# Tuning a minibinder against a thiamine phosphate synthase/TenI domain

The target is a protein from the bacterial phylum Pseudomonadota that contains a thiamine phosphate synthase/TenI domain. The sequence used here may cover just that domain.

Target sequence: MAFDLSLYLVTDAALCDAYGLEQTVEAAVSGGVTIVQLRDKHASDEHMTAQAKRLKTLLAGTGVPLIINDRLQVALESQADGLHVGQSDAAVHEARIAMGKDAIIGLSINTLAQLQAAPVELLNYVGLARSSPPLANKTTLNPLALMDSRN

Starting minibinder, 67 residues: MSEYKEIIKEGVKKAKEEFEKDPDAFYEKHGDEGWEDVDLKTGELAAQIALLMDDDKPYVAVNRIVQ

Predicted complex (target, then binder):
């Protein structure tokens, strides 16, 4: 299944605690979110796996993939559609090996050096920081330059 | 809670429309910091958002949450 990156929701624990995780994601998808990342830095792996399984059920049949932030074990146990990793080539390699060729894998990029070093052949997308590094360097994080480097 | 559902739904719909119309204007309006995504197959830019709370009301923001 092709994935649609057009509008990517990253969940926040505070709103999910106040309103409800499933309710938040359901409302967001109804509004046009195309891909959802579950992120809860304080939850145990067990708790986050339970959250992920409920979201997988909620998103079934919608075409909206579920991405887990950072926690490969949670992604595997919940059968999530993908994983978003921080800033490690080793983590990207590990995720691709464990989740297989069809998993959606993304990487956070904060600097030009990280962009140049990124294992783009193992990735489906990158997340680029707009203001880190300084705004004067936004043009050096050019997506077309990254795409050209893979030619 | 039905109020939150509509606020979230309409806020997301509006954010999607604004980004599709003019991605640079979208980021300028919603903040000068945040995350945007690049689909490595197509080279296209995409919006990354968060749903946050402000005095008991949810709102859509450009995602500033470190991933």
């Amino acid at each position: 299944m092709a994935f649609d990156l057009s509008l990517y929701l990253v969940t926040d624990a505070a709103l999910c605690d106040a309103y409800g995780l499933e309710q938040t994601v359901e409302a967001a998808v109804s509004g046009g979110v195309t891909i959802v990342q579950l992120r809860d830095k304080h939850a145990s792996d067990e708790h986050m796996t339970a959250q992920a399984k409920r979201l997988k059920t909620l998103l079934a049949g919608t075409g909206v993939p579920l991405i887990i932030n950072d926690r490969l074990q949670v992604a595997l146990e919940s059968q999530a559609d993908g994983l978003h990793v921080g800033q490690s080539d080793a983590a990207v390699h590990e995720a691709r090996i464990a989740m297989g060729k069809d998993a959606i894998i993304g990487l956070s990029i904060n600097t030009l050096a990280q962009l140049q070093a990124a294992p783009v052949e193992l990735l489906n997308y990158v997340g680029l920081a707009r203001s880190s590094p300084p705004l004067a360097n936004k043009t050096t994080l050019n997506p077309l330059a990254l795409m050209d480097s893979r030619n | 809670m039905s109020e939150y559902k509509e606020i979230i739904k309409e806020g997301v719909k509006k954010a999607k429309e604004e980004f599709e119309k003019d991605p640079d204007a979208f980021y300028e309006k919603h903040g000068d910091e945040g995350w945007e995504d690049v689909d490595l197959k197509t080279g296209e830019l995409a919006a990354q958002i968060a749903l946050l709370m402000d005095d008991d009301k949810p709102y859509v923001a450009v995602n500033r949450i470190v991933q």

The site takes in two target strands, Leu7 to Val10 and Tyr125 to Ala129, the loop carrying Arg130, and a helical surface around Tyr19 and Ala28. The binder pairs a strand with each target strand and lays its first helix across the helical surface.

Every structure and binding outcome here is computed rather than measured. Each variant is compared with the parent sequence, meaning the best design so far, and all swaps are in the binder.

## 1. Positions 27, 35 and 65

Is the variant with aspartate in place of Tyr27, phenylalanine in place of Trp35 and tryptophan in place of Ile65 a gain, a loss or neutral for binding?

Prediction: A large loss. No reliable complex emerges. In the parent, Trp35 lies across target Ser108 and Gly127 to Ala129, while Tyr27 and Ile65 rest on target Arg130 and Arg39. A smaller ring may underfill the tryptophan's patch, though any of the swaps could be responsible.

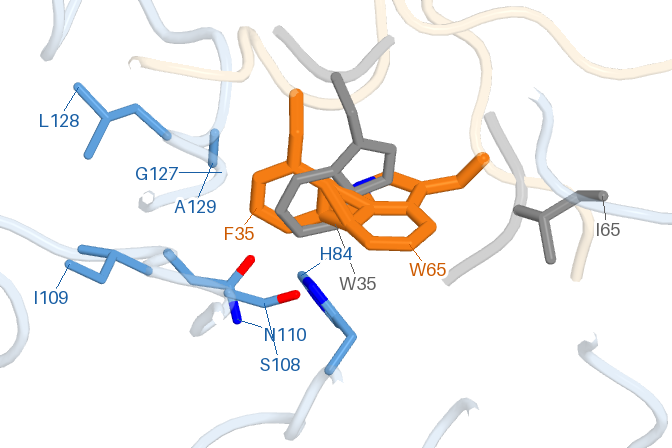
Phenylalanine in place of Trp35 and tryptophan in place of Ile65, with old side chains gray, new ones orange and target residues, including Ser108 and Leu128, blue. The close-ups each come from a single predicted structure, whose polar contacts are dashed; the text follows the consensus of the predictions, so the two can differ.

## 2. Positions 31 and 50

With glutamate in place of Gly31 and valine in place of Ala50, does the variant retain, exceed or fall short of the parent's binding?

Prediction: It exceeds it. Ala50, on the second strand, only grazes target Leu9 and Val10, whereas valine packs against Val10. Valine also suits strands, making it the likelier contributor, though loop position 31 could act indirectly despite having no lasting target contact. Binder Asp32 gains a salt bridge to target Arg130. Both swaps enter the parent sequence.

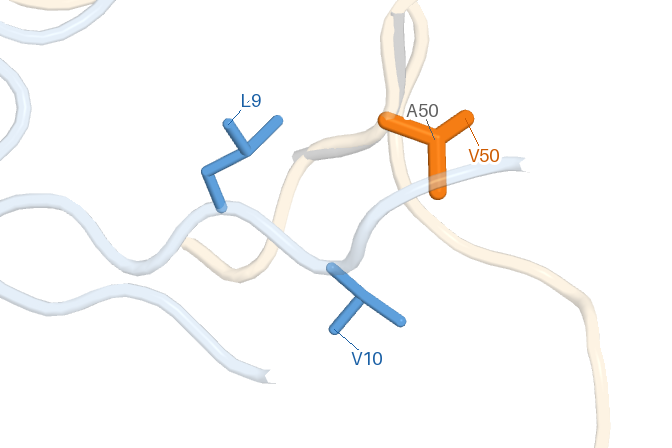
Valine in place of Ala50, beside target Leu9 and Val10.

## 3. Positions 16, 32 and 40

Would valine in place of Lys16, glutamate in place of Asp32 and methionine in place of Leu40 tighten or loosen the grip on the target?

Prediction: Loosen it sharply. The binder's position becomes uncertain. Lys16 hydrogen-bonds to the backbone of target Gly32, which a valine side chain cannot do. Asp32's salt bridge to target Arg130 and Leu40's hydrophobic seat around target Val120 and Leu123 are also at stake.

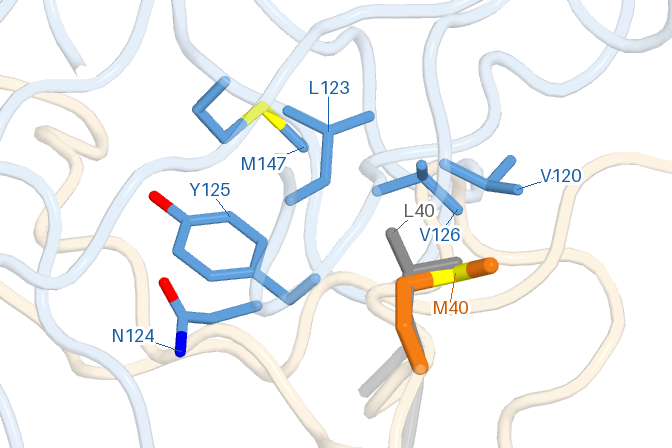
Methionine in place of Leu40, among target Val120, Leu123 and Val126.

## 4. Positions 12 and 24

Do tyrosine in place of Val12 and tryptophan in place of Asp24 bring a gain, a loss or no change?

Prediction: A large loss, with no dependable docking. Val12, on the first helix, nestles against target Ala28, Gly31 and Gly32, where there is probably little room for a ring. Tryptophan also removes the charge that pairs Asp24 with target Arg130.

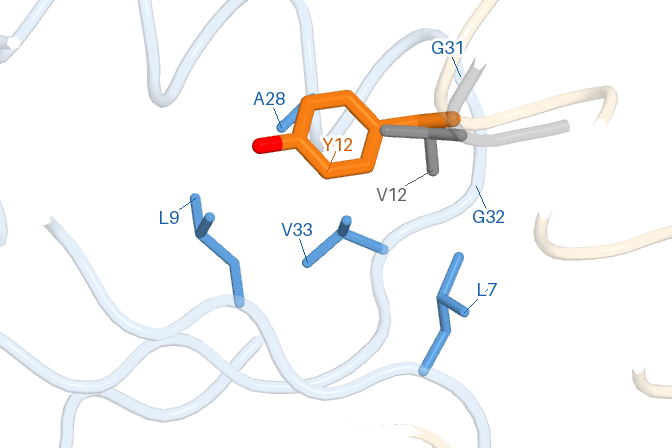
Tyrosine in place of Val12, near target Ala28, Gly31 and Gly32.

## 5. Positions 19, 36 and 39

How does binding compare with the parent's, given glutamate in place of Phe19, leucine in place of Glu36 and asparagine in place of Asp39?

Prediction: It falls far short. Leu36 keeps the backbone bond to target Leu128 and reaches target Pro143, but gives up the salt bridge to Arg130, a plausible cost. Positions 19 and 39 have only marginal contacts to begin with. Binder Lys16 also loses target Gly32.

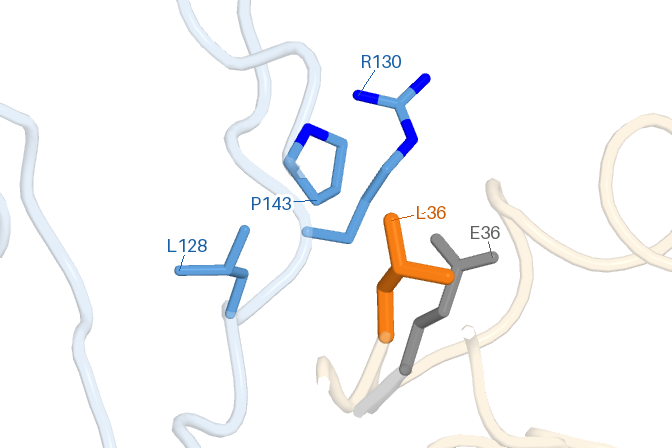
Leucine in place of Glu36, with target Leu128, Arg130 and Pro143.

## 6. Positions 13, 16 and 40

Would glutamine in place of Lys13, asparagine in place of Lys16 and methionine in place of Leu40 strengthen or weaken the hold?

Prediction: Weaken it greatly. No trustworthy pose appears. Lys13 binds target Gly31 through its backbone, which glutamine could also do. Asparagine may lack Lys16's reach toward target Leu7 and Gly32. Variant 3 also changes positions 16 and 40 together, so their effects remain entangled.

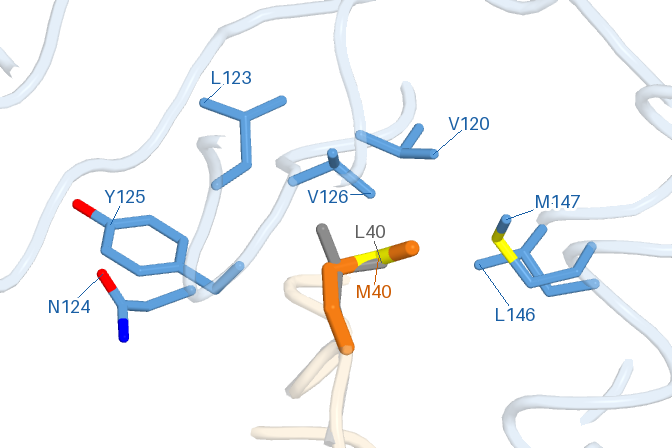
Methionine in place of Leu40, with target Val120, Leu123 and Met147.

## 7. Positions 12, 36 and 53

Is it a gain, a loss or neutral to put glutamate in place of Val12, lysine in place of Glu36 and glutamate in place of Met53?

Prediction: A large loss, and the complex is left unresolved. Charges replace the nonpolar side chains that meet target Ala28 and Leu15, and a positive charge replaces a salt-bridge partner of target Arg130. Any of these could be costly.

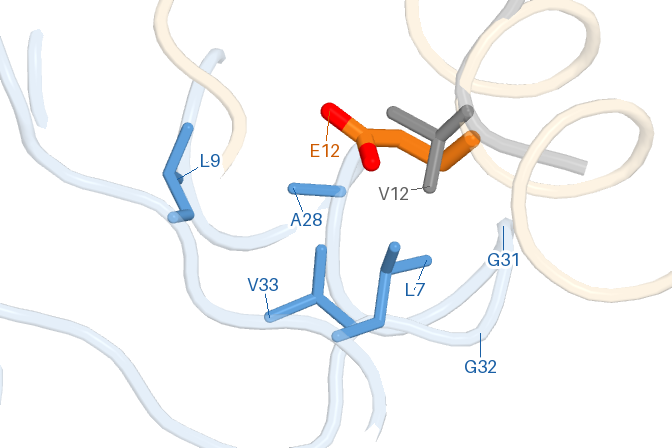
Glutamate in place of Val12, facing target Ala28, Gly31 and Val33.

## 8. Positions 27, 47 and 66

With lysine in place of Tyr27, leucine in place of Ala47 and asparagine in place of Val66, is the parent's binding retained, exceeded or missed?

Prediction: Missed by a wide margin. Lys27 still touches target Arg130 but probably repels it. Leu47 keeps its strand pairing and adds contact with target Leu7, while Asn66 keeps the backbone bond to target Arg39. Binder Lys13 and Lys16 lose their bonds to target Gly31 and Gly32.

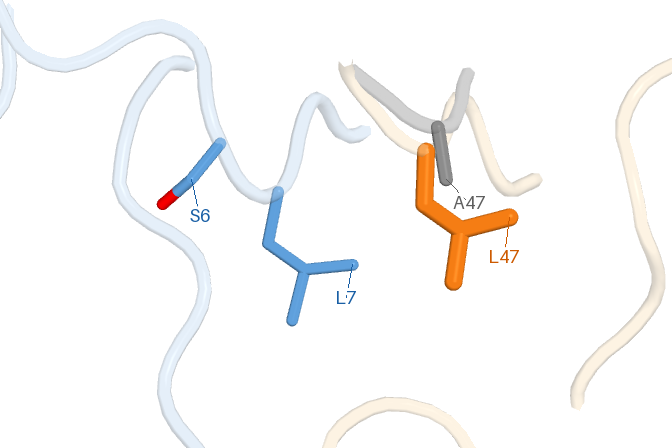
Leucine in place of Ala47, beside target Ser6 and Leu7.

## 9. Positions 1, 9 and 43

Would phenylalanine in place of Met1, glutamate in place of Lys9 and alanine in place of Gly43 tighten or loosen the grip?

Prediction: Loosen it severely. The binder finds no convincing placement. In the parent, Met1 touches target Tyr19, Lys9 lies on target Ser30 and Gly31, and Gly43 has no stable partner. These contacts do not explain so large a drop.

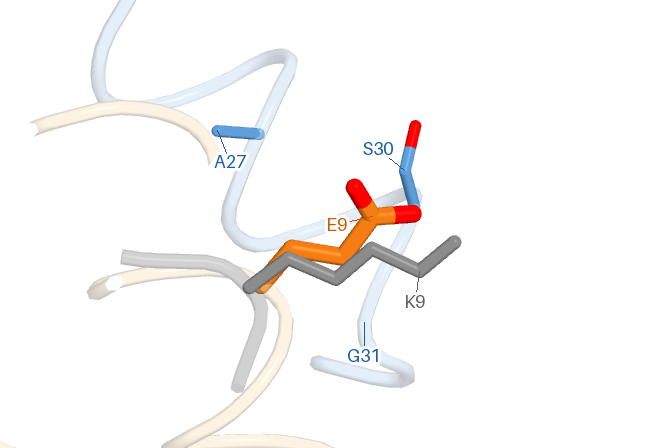
Glutamate in place of Lys9, near target Ala27, Ser30 and Gly31.

## 10. Positions 5, 47 and 66

Do isoleucine in place of Lys5, glycine in place of Ala47 and leucine in place of Val66 amount to a gain, a loss or neither?

Prediction: A large loss, without a reliable pose. All three parent residues bond through their backbones: Lys5 to target Tyr19, Ala47 to Ser6 and Tyr8, and Val66 to Arg39. The replacements could do likewise, so the contacts leave the cause unclear.

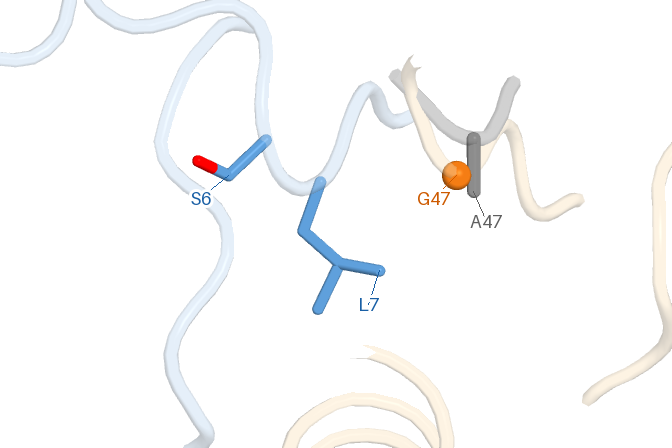
Glycine in place of Ala47, next to target Ser6 and Leu7.

## 11. Positions 37, 52 and 67

Does the variant with threonine in place of Asp37, glycine in place of Leu52 and aspartate in place of Gln67 match, exceed or trail the parent?

Prediction: It trails badly. Thr37 keeps its contacts with target Leu5 and Tyr125, and Asp67 trades target His84 for a salt bridge to Arg39. Gly52 loses the packing on target Asp12 and may make the strand floppier. Binder Met1 and Ile8 also leave target Tyr19.

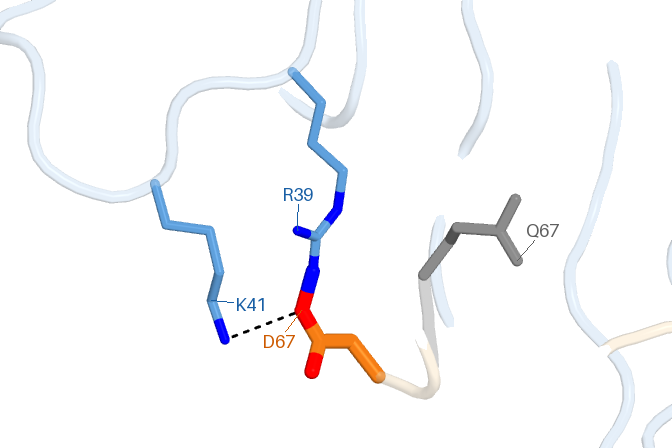
Aspartate in place of Gln67 near target Arg39 and Lys41, with the old binder overlaid on the new pose.

## 12. Positions 49, 52 and 53

Would leucine in place of Ile49, isoleucine in place of Leu52 and arginine in place of Met53 firm up or relax the hold?

Prediction: Relax it drastically. No credible complex forms. Ile49 pairs with the target strand and packs on its Leu7 and Leu9, and leucine's different branching may fit less well. Position 52 changes shape beside target Asp12, and arginine brings charge toward the greasy target Leu15.

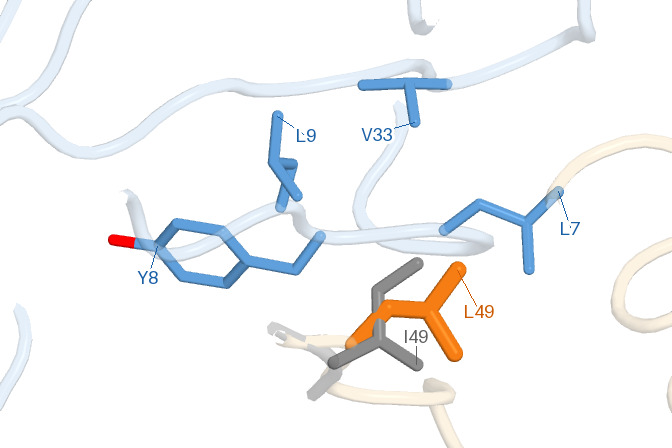
Leucine in place of Ile49, with target Leu7, Tyr8 and Leu9.

## 13. Positions 33, 45 and 47

Are arginine in place of Glu33, arginine in place of Leu45 and isoleucine in place of Ala47 together a gain, a loss or neutral?

Prediction: A loss. Arg33 touches target Ser132, where glutamate only brushes Arg130. Position 45, previously without a steady partner, meets target Pro143 and brings like charge near Arg130. Ile47 adds packing on target Leu7 but loses the backbone bond to Ser6, suggesting strained strand pairing.

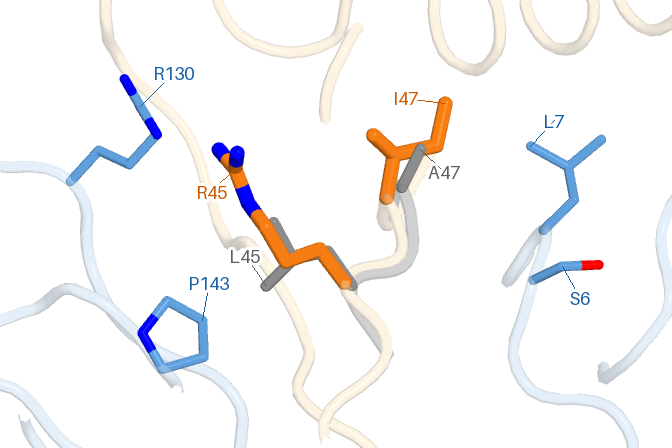
Isoleucine in place of Ala47 and arginine in place of Leu45, with target Ser6, Leu7, Arg130 and Pro143.

## 14. Positions 45, 46 and 51

With arginine in place of Leu45, glycine in place of Ala46 and valine in place of Leu51, does binding retain, exceed or fall short of the parent's level?

Prediction: It exceeds it. Position 51 shifts from target Leu9 to Leu15 and Thr24, and binder Lys5 and Val12 gain target Ala27 and Val33. Better seating may outweigh Gly46's fainter contact with target Leu5 and Ser6. Arg45 again sits near target Arg130, so that pairing is evidently tolerable. All three swaps join the parent sequence.

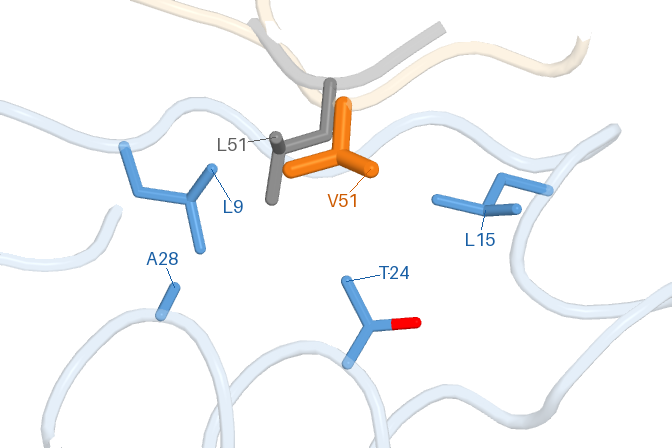
Valine in place of Leu51, among target Leu9, Leu15 and Thr24.

## 15. Positions 24, 40 and 49

Would asparagine in place of Asp24, phenylalanine in place of Leu40 and phenylalanine in place of Ile49 tighten or loosen the grip?

Prediction: Loosen it greatly. Neutral Asn24 forfeits the salt bridge to target Arg130. Phe40 keeps most of leucine's contacts, but Phe49 loses target Leu9, perhaps because a ring fits poorly there. Binder Lys16 again lets go of target Gly32.

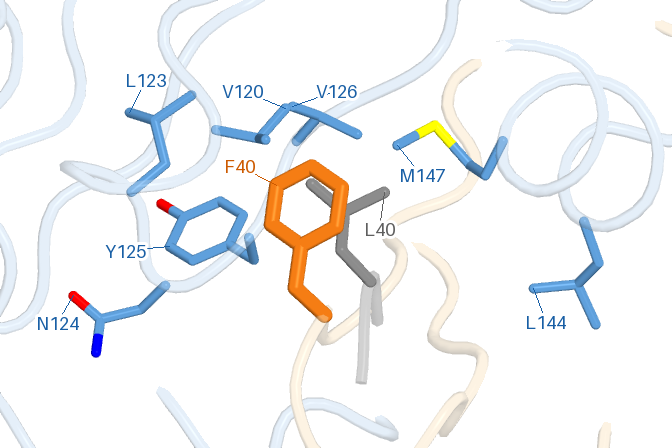
Phenylalanine in place of Leu40, with target Val120, Leu123 and Met147.

## 16. Positions 9, 49 and 66

Do leucine in place of Lys9, valine in place of Ile49 and proline in place of Val66 give a gain, a loss or no change?

Prediction: Little change. Leu9 still covers target Ser30 and Gly31, and position 66 still skims target Arg39. Val49 keeps both the strand pairing and target Leu7 and Leu9. Like isoleucine, and unlike leucine or phenylalanine, it branches at the beta carbon, which may be what matters. The parent sequence stays.

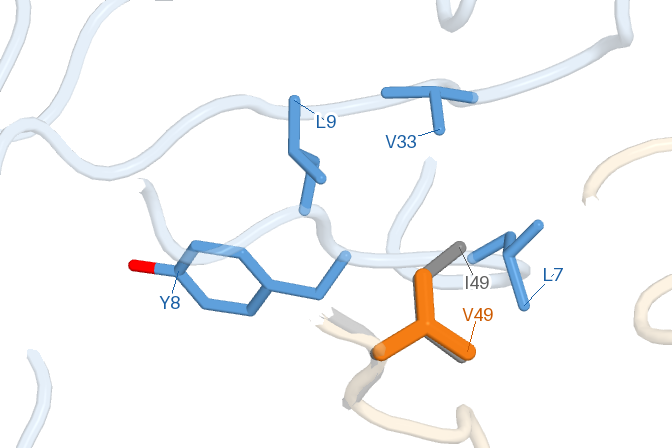
Valine in place of Ile49, against target Leu7 and Leu9.

## 17. Positions 47 and 48

Does serine in place of Ala47, with asparagine in place of Gln48, retain, exceed or fall short of the parent's binding?

Prediction: It falls far short. Ser47 preserves the backbone bonds but puts a hydroxyl near hydrophobic target Leu7. The shorter Asn48 largely loses contact with target Tyr8. Binder Lys9 and Lys16 also release target Gly31 and Gly32, hinting that changes in the strand reach the helix.

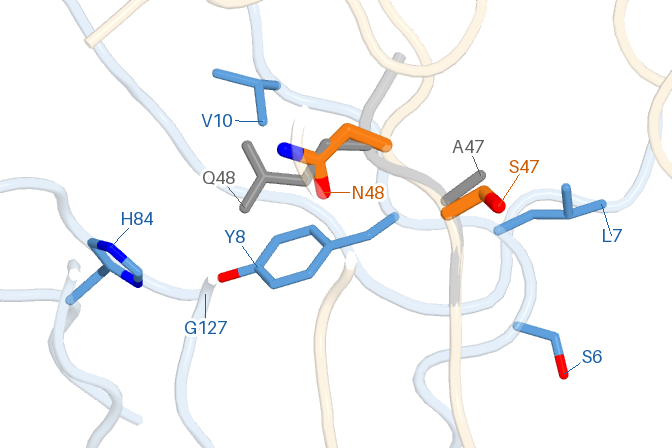
Serine in place of Ala47 and asparagine in place of Gln48, with target Ser6, Leu7, Tyr8 and Val10.

## 18. Positions 4 and 36

Would alanine in place of Tyr4 and aspartate in place of Glu36 strengthen or weaken the hold?

Prediction: Neither, likely. Ala4 still touches target Tyr19, so the binder's ring seems dispensable. Asp36 keeps the backbone bond to target Leu128 and the salt bridge to Arg130. Set beside the leucine and lysine variants, this suggests charge matters more than length. Neither swap is kept.

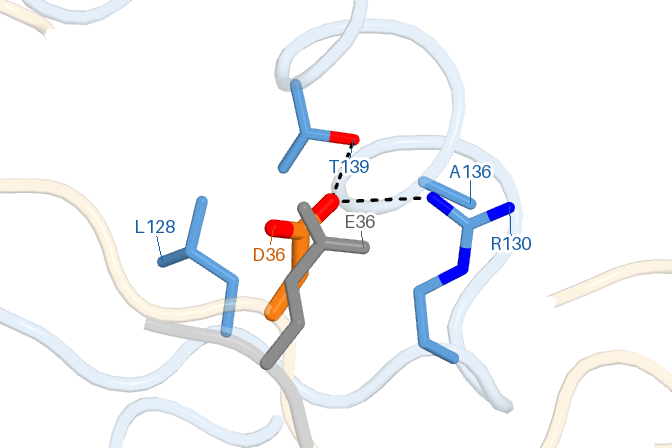
Aspartate in place of Glu36, beside target Leu128 and Arg130.

## 19. Positions 1, 47 and 50

Is the variant with arginine in place of Met1, glycine in place of Ala47 and leucine in place of Val50 a gain, a loss or neutral?

Prediction: A large loss. Position 1 remains marginal at target Tyr19, and Gly47 keeps its backbone bonds. Leu50, like the original alanine, only grazes target Val10, suggesting that valine's shape matters. Binder Lys9 and Lys16 again lose target Gly31 and Gly32.

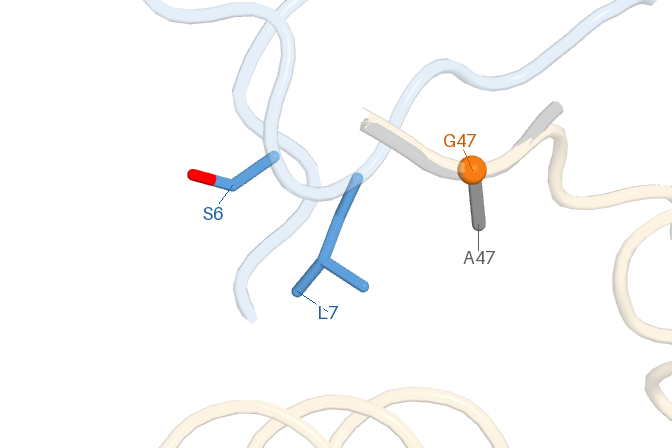
Glycine in place of Ala47, alongside target Ser6 and Leu7.

## What this target wants

The best design is variant 14, carrying Glu31, Arg45, Gly46, Val50 and Val51. It is predicted to bind far better than the start, with a confidently modelled interface.

Final sequence: MSEYKEIIKEGVKKAKEEFEKDPDAFYEKHEDEGWEDVDLKTGERGAQIVVLMDDDKPYVAVNRIVQ

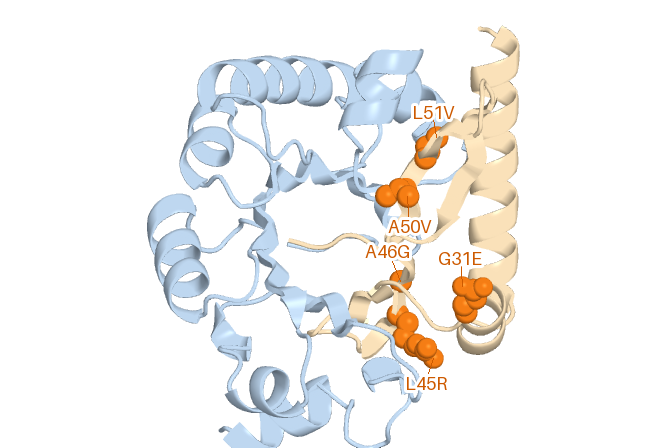
The final complex, with the target pale blue, the binder pale orange and side chains that differ from the start as orange spheres.

No swap is tested alone, so preferences at individual positions are inferences. The predictions favor pairing with both target strands. Along target Ser6 to Val10, they favor alanine at binder position 47, glutamine at 48, isoleucine or valine at 49, and valine at 50 and 51. Along the other strand, they favor keeping binder Trp35 and Leu40 on their largely nonpolar patches.

Around target Arg130, the predictions favor acidic side chains at binder positions 24, 32 and 36, with Tyr27 alongside. On the binder's first helix, they favor a compact Val12 and a Lys16 that reaches target Gly32, a contact lost in several of the poorest variants. Positions 4, 9 and 66 appear to allow some change.

The predictions argue against bulk or charge at binder position 12, replacing Ala47, and removing the acids that face target Arg130. An added contact elsewhere is not expected to make up for disturbing this core.